# Nanobody designs against a SleB domain protein

The target was a bacterial cell wall hydrolase SleB domain-containing protein.

Target sequence: MLNIESELHELAITTWLESSSEGFCGMLAVAHVILNRVEDKRWPGTIRSVVHQPYQFSCWNSDQGMDNWRAYRLEAIHESPAWKECLKVCCGAYFGFLPDPTDGSCHYLVSEIADRTHWAEGVEPTVVIGAHSFFNNVD

Starting nanobody, numbered sequentially along the chain: QVQLQESGGGLVQPGGSLRLSCAASGDIRRFYADGWYRQSPGKQRELVATIFIFGLELHVYSVKGRFTISRENAKNAWYLQMNSLKPEDTGVYYCHAGRDRRDSSWGQGTQVTVSS

Structure prediction before any mutation:
Amino acid sequence: MLNIESELHELAITTWLESSSEGFCGMLAVAHVILNRVEDKRWPGTIRSVVHQPYQFSCWNSDQGMDNWRAYRLEAIHESPAWKECLKVCCGAYFGFLPDPTDGSCHYLVSEIADRTHWAEGVEPTVVIGAHSFFNNVD
Amino acid sequence: QVQLQESGGGLVQPGGSLRLSCAASGDIRRFYADGWYRQSPGKQRELVATIFIFGLELHVYSVKGRFTISRENAKNAWYLQMNSLKPEDTGVYYCHAGRDRRDSSWGQGTQVTVSS
């Protein structure tokens, strides 16, 4: 049985770690990418499995530098003004109250690195939101 | 199946107040988000306010401070208290309840008209 509170927590933590500096629209976009993956056959069928796939979300990478950074961020999470907004955004996305601004994208990256990222080379973004480029056209 | 029924719409003068109610029937024990949308003539339906599990609320900016959403779990109902109404608040108001982004229910709509 899927635990919705646990799934929402995984969505919110990942979205916050990945995009808390991007504001409402940027966080909404990342949340929907995660949800789009859950519904896509190429990806696992739960939020927890999607967000913890190796090398998919750098915030979960297993190395000393990232482990330290993540621990530092999480220790202060309840003091972050963006955390409450992220919870609202993720709930809005998950429960179908805030529509997907990415047109079904399953891939994104920081726009600055698109020309040196193999799968994005020569691919036009579907939409750009804040500092991120989103793609619904990557196999 | 879930059925949602709005009530409390009507004609009101600018500056006035209305209270909308949404009553849910059927299998409603799995809803985790309840809210209100509105649609003005010639415009797309837009979110007005939502109350989520854990008591979190989301309001569209134009109604913040004027509208209050609340939920009465014992009656399977939620409410939109609309104060300081403006002509631009005119439209059909729909209640909405969701279990996830692919499984949600809509009411039939209730007209709110803010006019002299």
């Amino acid at each position: 049985m899927l635990n919705i509170e646990s799934e929402l927590h995984e969505l919110a933590i990942t979205t916050w770690l990945e995009s808390s500096s991007e504001g409402f629209c940027g966080m909404l976009a990342v949340a929907h990418v995660i949800l789009n993956r859950v519904e896509d056959k190429r990806w696992p069928g739960t939020i927890r499995s999607v967000v913890h796939q190796p090398y998919q979300f750098s915030c979960w990478n297993s190395d000393q530098g990232m482990d330290n950074w993540r621990a530092y961020r999480l220790e202060a999470i309840h003091e972050s003004p963006a955390w409450k907004e992220c919870l609202k955004v993720c709930c809005g996305a998950y429960f179908g109250f805030l529509p997907d601004p990415t047109d079904g994208s399953c891939h994104y990256l920081v726009s600055e690195i698109a020309d040196r990222t193999h799968w994005a080379e020569g691919v036009e973004p579907t939409v750009v939101i804040g500092a991120h480029s989103f793609f619904n056209n990557v196999d | 199946q879930v059925q949602l029924q709005e009530s409390g719409g009507g004609l009101v003068q600018p500056g006035g107040s209305l209270r909308l109610s949404c009553a849910a029937s059927g299998d409603i024990r799995r809803f985790y988000a309840d809210g209100w949308y509105r649609q003005s003539p010639g415009k797309q339906r837009e979110l007005v306010a939502t109350i989520f599990i854990f008591g979190l609320e989301l309001h569209v900016y134009s109604v913040k401070g004027r509208f209050t959403i609340s939920r009465e779990n014992a009656k399977n109902a939620w409410y939109l208290q609309m104060n300081s109404l403006k002509p631009e608040d005119t439209g059909v108001y729909y209640c909405h309840a969701g279990r996830d982004r692919r499984d949600s229910s809509w009411g039939q709509g209730t007209q709110v008209t803010v006019s002299s």

All structures and binding effects described here were computed, and none was measured.

Design 1 made R29S/D100S in the starting nanobody. R29, in CDR1, had no lasting target contact, and D100, in CDR3, only grazed target Y94, F95 and G96. The pair was predicted to bind better and became the baseline, which later designs built on until one improved on it. Neither serine added contacts, although binder R101 shifted its packing from target N36 to A93 and G96. The contacts offered no clear explanation.

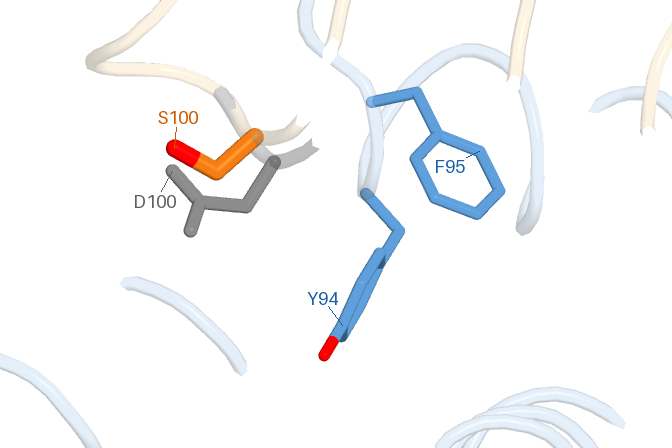
D100S beside target Y94 and F95, with the old side chain gray, the new one orange and target residues blue. These views use one predicted model apiece and draw its polar contacts as dashes; a bond that most other predictions lack is treated as absent in the text.

Design 2 tried D34F/S100N. D34, in CDR1, brushed target F97, while S100 skimmed Y94 through G96. This design was predicted to bind about as well as the baseline and was set aside. Both new side chains stayed marginal, and binder R101 returned to its earlier packing, suggesting that its shift had mattered little.

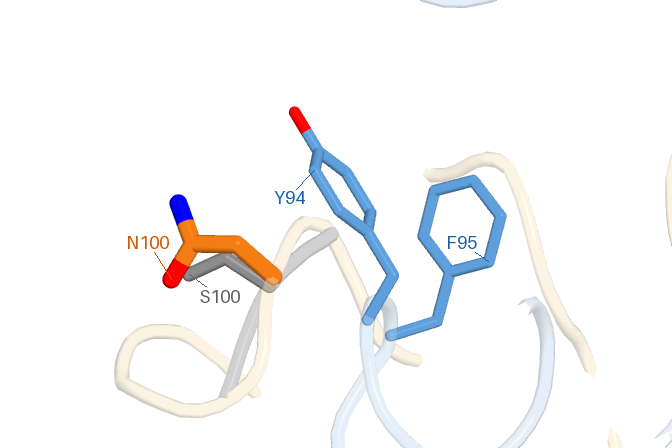
S100N near target Y94 and F95.

Design 3 was R102Y, replacing a CDR3 arginine that lay against target E39 and formed a salt bridge with it. It was expected to be a much weaker binder. The tyrosine still touched E39, but neighboring binder R101 lost its own salt bridge too. Leaving that carboxylate without either positive partner probably accounted for the loss.

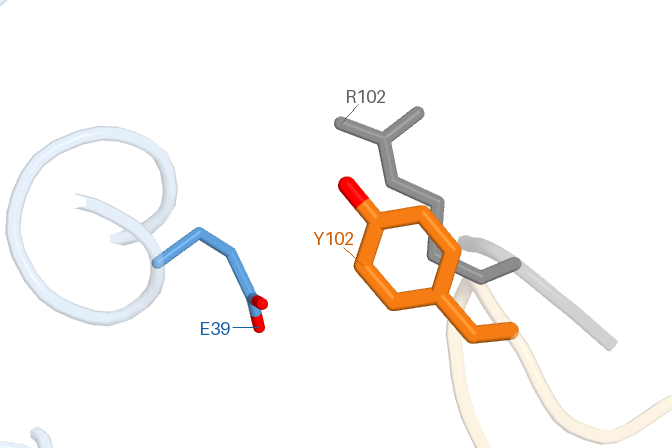
R102Y with target E39.

Design 4 reversed a CDR3 charge with R101E. The arginine had a salt bridge to target E39, hydrogen bonds to H32, N36 and the Y94 backbone, and packing against L35, A93, Y94 and G96. Predicted binding was far worse. The glutamate merely grazed target F95 through F97, and binder R102 also lost its salt bridge. An acid was presumably unwelcome beside E39.

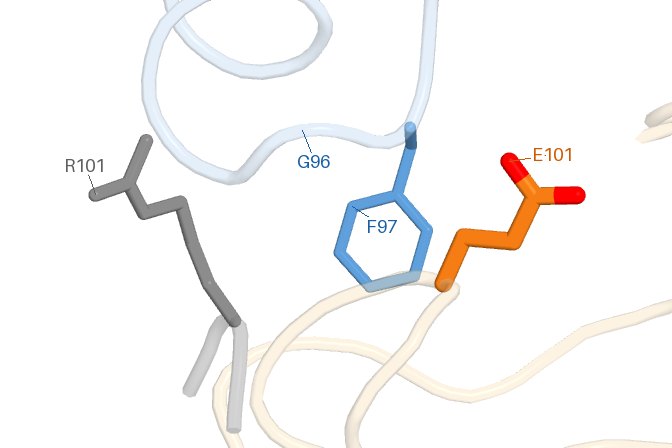
R101E near target G96 and F97, with the old binder overlaid on the new pose.

Design 5 combined Y32T/A33L in CDR1. Y32 had rested on target I4 and F95, and A33 on F95 and F97. The result was expected to be a much weaker binder, and no reliable pose emerged. Threonine may have covered too little hydrophobic surface, or leucine may have crowded the two target rings.

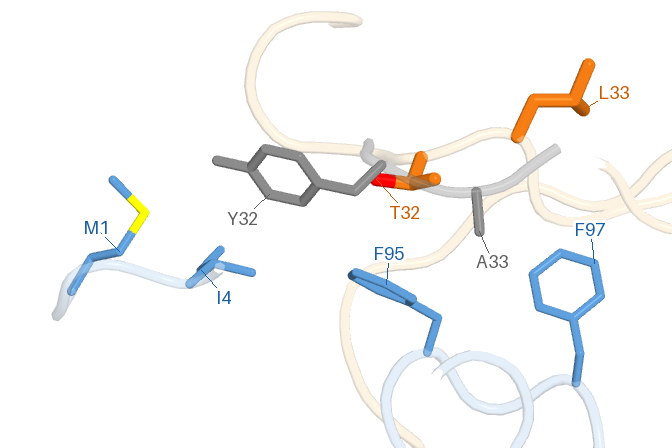
Y32T/A33L overlaid on the baseline pose, with target M1, I4, F95 and F97.

Design 6 introduced T50M/G98W. T50, in CDR2, sat against target F97, and G98, in CDR3, lightly touched F95 and F97. This pair was predicted to bind far worse, and the nanobody could not be placed with confidence. Both mutations added bulk near F97, so crowding was plausible, though either could have been responsible.

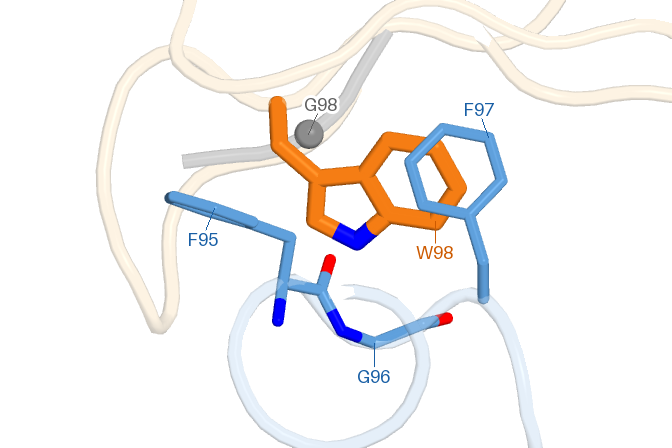
G98W overlaid on the baseline pose, with target F95, G96 and F97.

Design 7 paired F52H/R101N. F52, in CDR2, covered target C91, G92 and F95, while R101 held its polar network around target E39 and Y94. A much weaker binder was expected, with no dependable pose. Histidine brought polarity to a hydrophobic patch, and asparagine lacked arginine's reach and charge. Either change might have been enough.

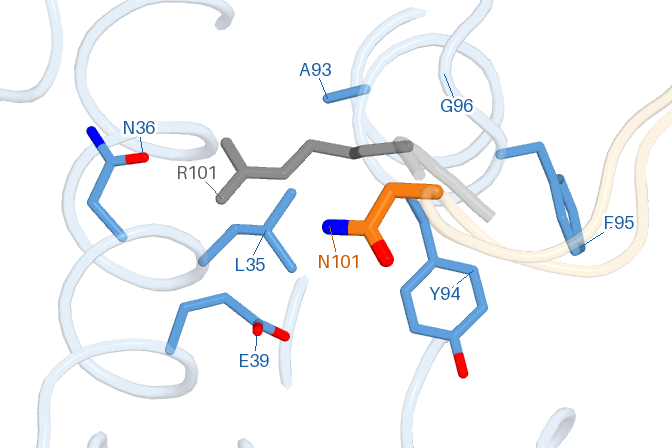
R101N with target residues including N36, E39 and Y94.

Design 8 made Y32V alone, exchanging the ring that lay on target I4 and F95. It was predicted to bind far worse, and its position on the target was uncertain. Since valine is also hydrophobic, that property was apparently not enough. The site seemed to need tyrosine's size or flat ring.

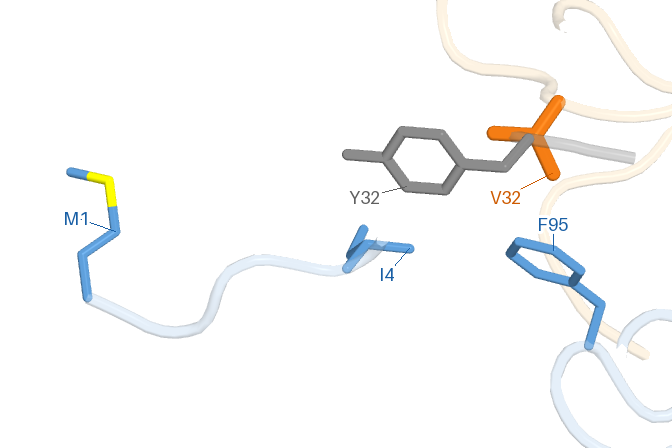
Y32V beside target M1, I4 and F95.

Design 9 was G98H, at the glycine that grazed target F95 and F97. It was expected to be a stronger binder and became the baseline. Histidine packed against both rings. Elsewhere, binder F52 traded target G92 for F97, and binder F54 reached H9 and L87, while binder H96 and R101 lost contact with target F97 and H32, respectively. A modest ring had probably filled space that glycine left empty.

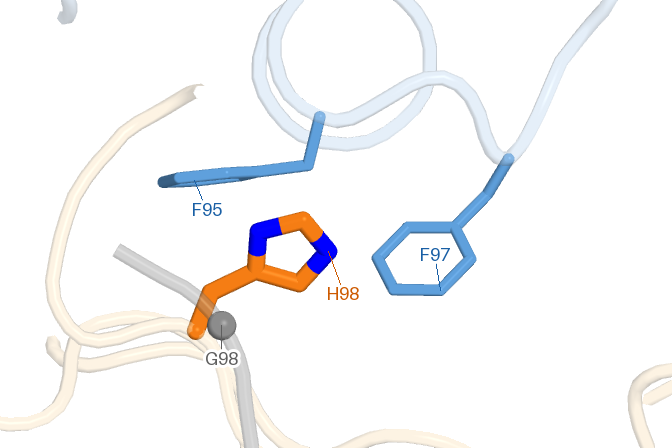
G98H with target F95 and F97, the old binder overlaid on the new pose.

Design 10 changed CDR2 with I53L/F54Y. I53 had no persistent target contact, whereas F54 nestled among target E5, L8, H9, L87 and C91. The design was predicted to bind worse. Both new residues touched E5, and tyrosine hydrogen-bonded to it, but the ring lost its other partners. Binder L58 also slipped off target K88 and F97. The hydrogen bond apparently could not make up for that packing.

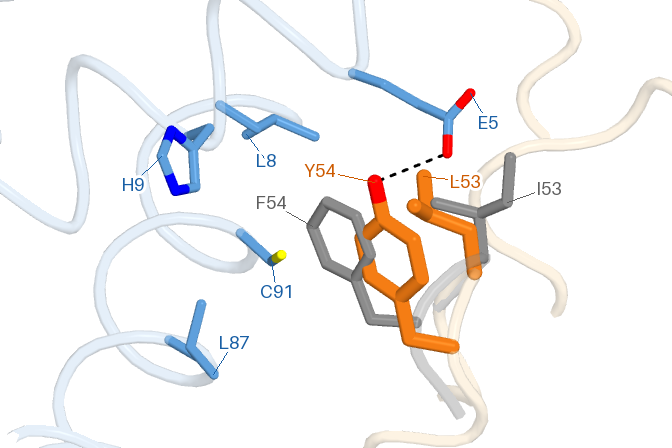
I53L/F54Y with target E5, L8, H9, L87 and C91.

Design 11 tested A33V/F52Y. Both original residues touched target F95 and F97, and F52 also reached C91. The expectation was a much weaker binder, and no trustworthy pose was found. The additions were small, two methyl groups and a hydroxyl, which suggested a tight fit at one or both positions.

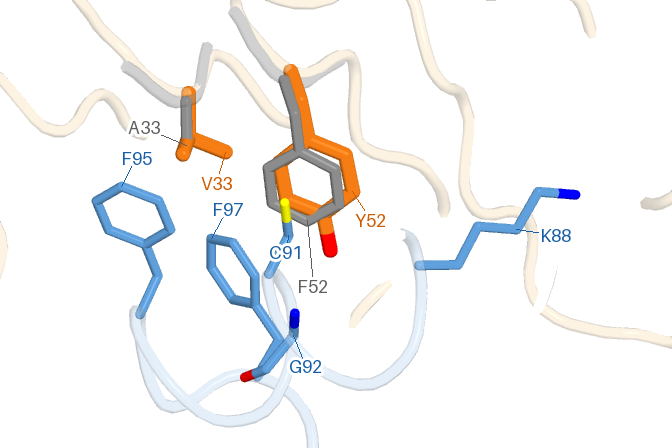
A33V/F52Y near target C91, F95 and F97.

Design 12 made S104G, at a CDR3 serine without any steady contact with the target. It was predicted to bind worse. Glycine made no contact either, so the interface did not explain the result. Extra loop flexibility was one possibility.

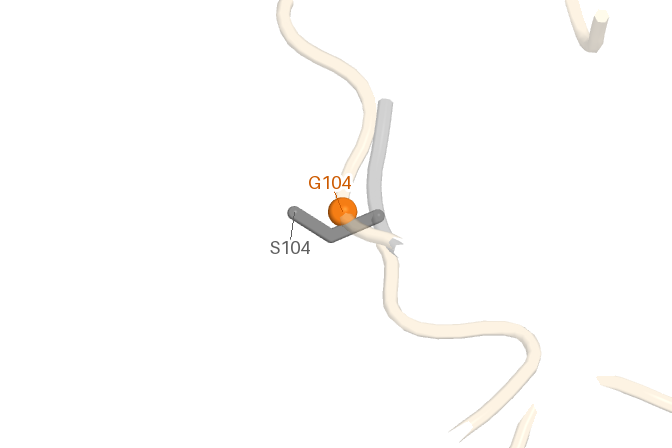
S104G, with no target residue close enough to be drawn.

Design 13 replaced two rings with Y32D/F54L. Y32 had covered target I4 and F95, and F54 the patch around L8 and L87. This was expected to be a far weaker binder. Aspartate still touched I4 and F95, but put a charge against nonpolar groups. Leucine kept only target E5 and H9, and binder L58 lost K88 and F97. Poorer hydrophobic packing at either site could have been the cause.

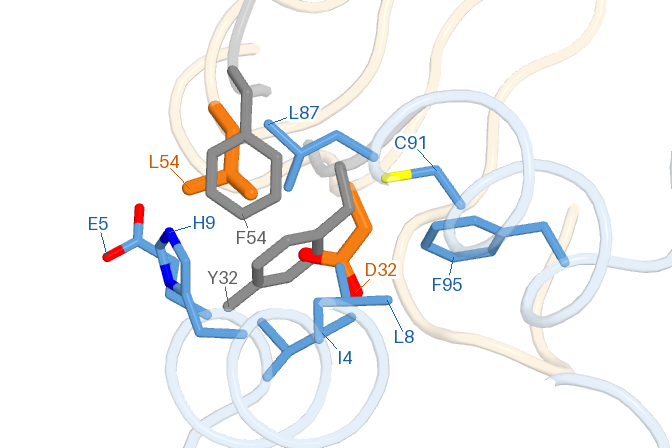
Y32D/F54L with target residues including I4, L8, L87 and F95.

Design 14 combined E57T/R102Y. E57, in CDR2, only brushed target K88, and R102 formed a salt bridge with target E39. The pair was predicted to bind better and became the baseline. Threonine stayed peripheral, and binder Y37 and L58 lost packing on target F97 and K88, respectively. Tyrosine hydrogen-bonded to E39, and, unlike in design 3, binder R101 kept its salt bridge, which may explain why R102Y was now tolerated. With both H98 and T57 added since then, the gain could not be assigned to tyrosine.

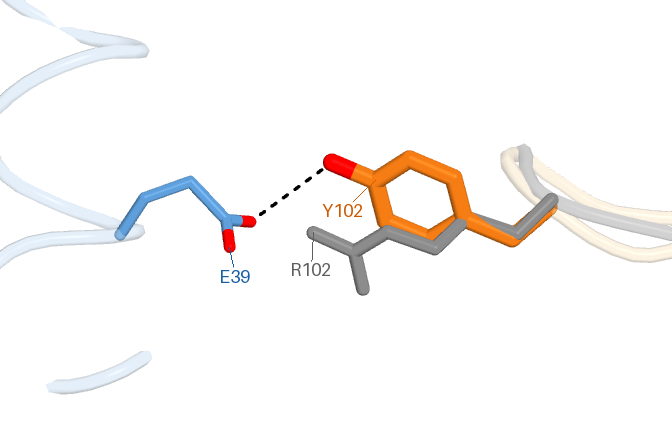
R102Y beside target E39.

Design 15 introduced L56R/R99E. L56, in CDR2, lay against target K84, L87 and K88, while R99, in CDR3, grazed target I4. It was predicted to bind far worse, without a convincing pose. Arginine may have been repelled by the two lysines, although the charge reversal at 99 could also have contributed.

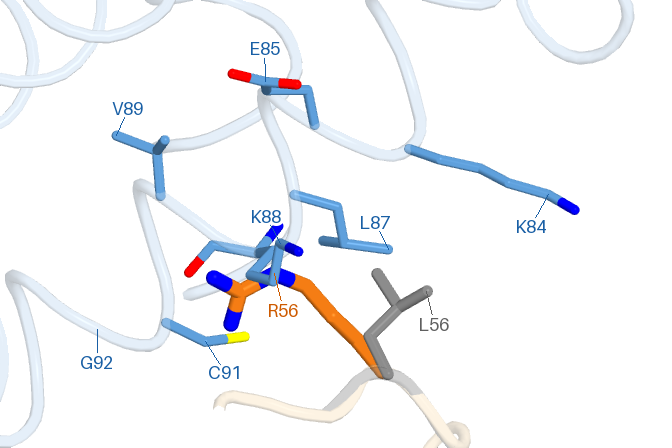
L56R overlaid on the baseline pose, with target residues including K84, L87 and K88.

Design 16 made R101S. In this baseline, the arginine formed a salt bridge with target E39, touched Y94 and hydrogen-bonded to its backbone. A much weaker binder was expected. Serine retained only the packing on Y94. As with glutamate and asparagine, the likely problem was the absence of a long, positive side chain.

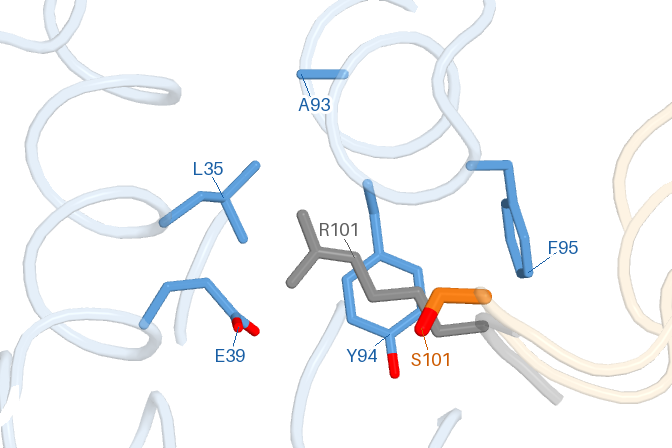
R101S with target residues including E39 and Y94.

Design 17 tried D34M/F54Y. D34 now had no regular target contact, while F54 still met target E5, L8, H9, L87 and C91. The design was predicted to bind worse. Methionine added no contact, and tyrosine kept only E5 and C91. Binder Y37 regained target F97 as binder L58 lost it. The echo of design 10 pointed to the hydroxyl, though F54Y was never tested alone.

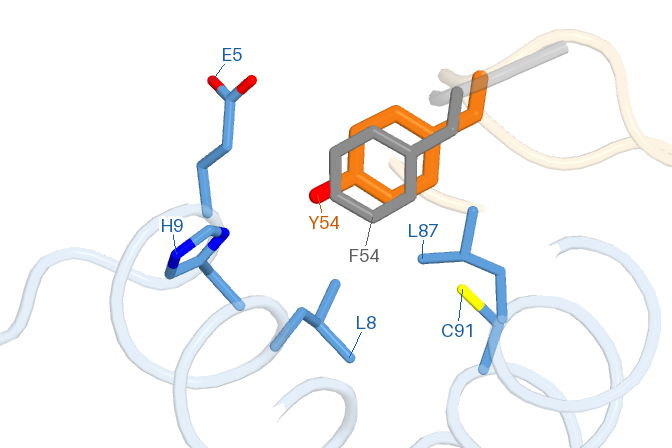
F54Y with target E5, L8, H9, L87 and C91.

The best overall was design 14, carrying R29S/E57T/G98H/D100S/R102Y. It had a confidently modelled interface and was predicted to bind far better than the starting nanobody.

Final sequence: QVQLQESGGGLVQPGGSLRLSCAASGDISRFYADGWYRQSPGKQRELVATIFIFGLTLHVYSVKGRFTISRENAKNAWYLQMNSLKPEDTGVYYCHAHRSRYDSSWGQGTQVTVSS

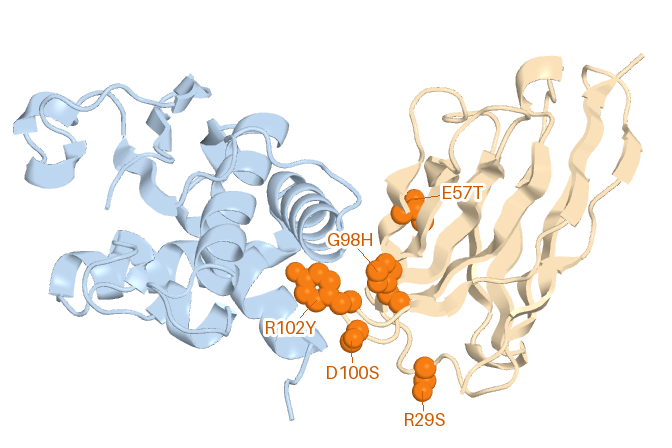
The final complex, with the target pale blue, the binder pale orange and side chains differing from the start as orange spheres.

For this target, the predictions favored a close, largely hydrophobic fit around its F95 and F97. Binder Y32, A33, L47, T50, F52, L58 and H98 supplied that fit, with a large ring preferred at 32 and histidine preferred over glycine at 98. Along the target's helices, they favored phenylalanine at binder position 54, against L8, L87 and C91, and leucine at 56, beside K84 and K88. Target E39 called for arginine at binder position 101, while tyrosine could serve at 102 when the R101 salt bridge survived.

The predictions argued against replacing R101, shrinking Y32 or putting glycine at 104. On less certain evidence from paired mutations, they also disfavored extra bulk at 33 and 50, tryptophan at 98, more polar rings at 52 and 54, and a positive charge at 56.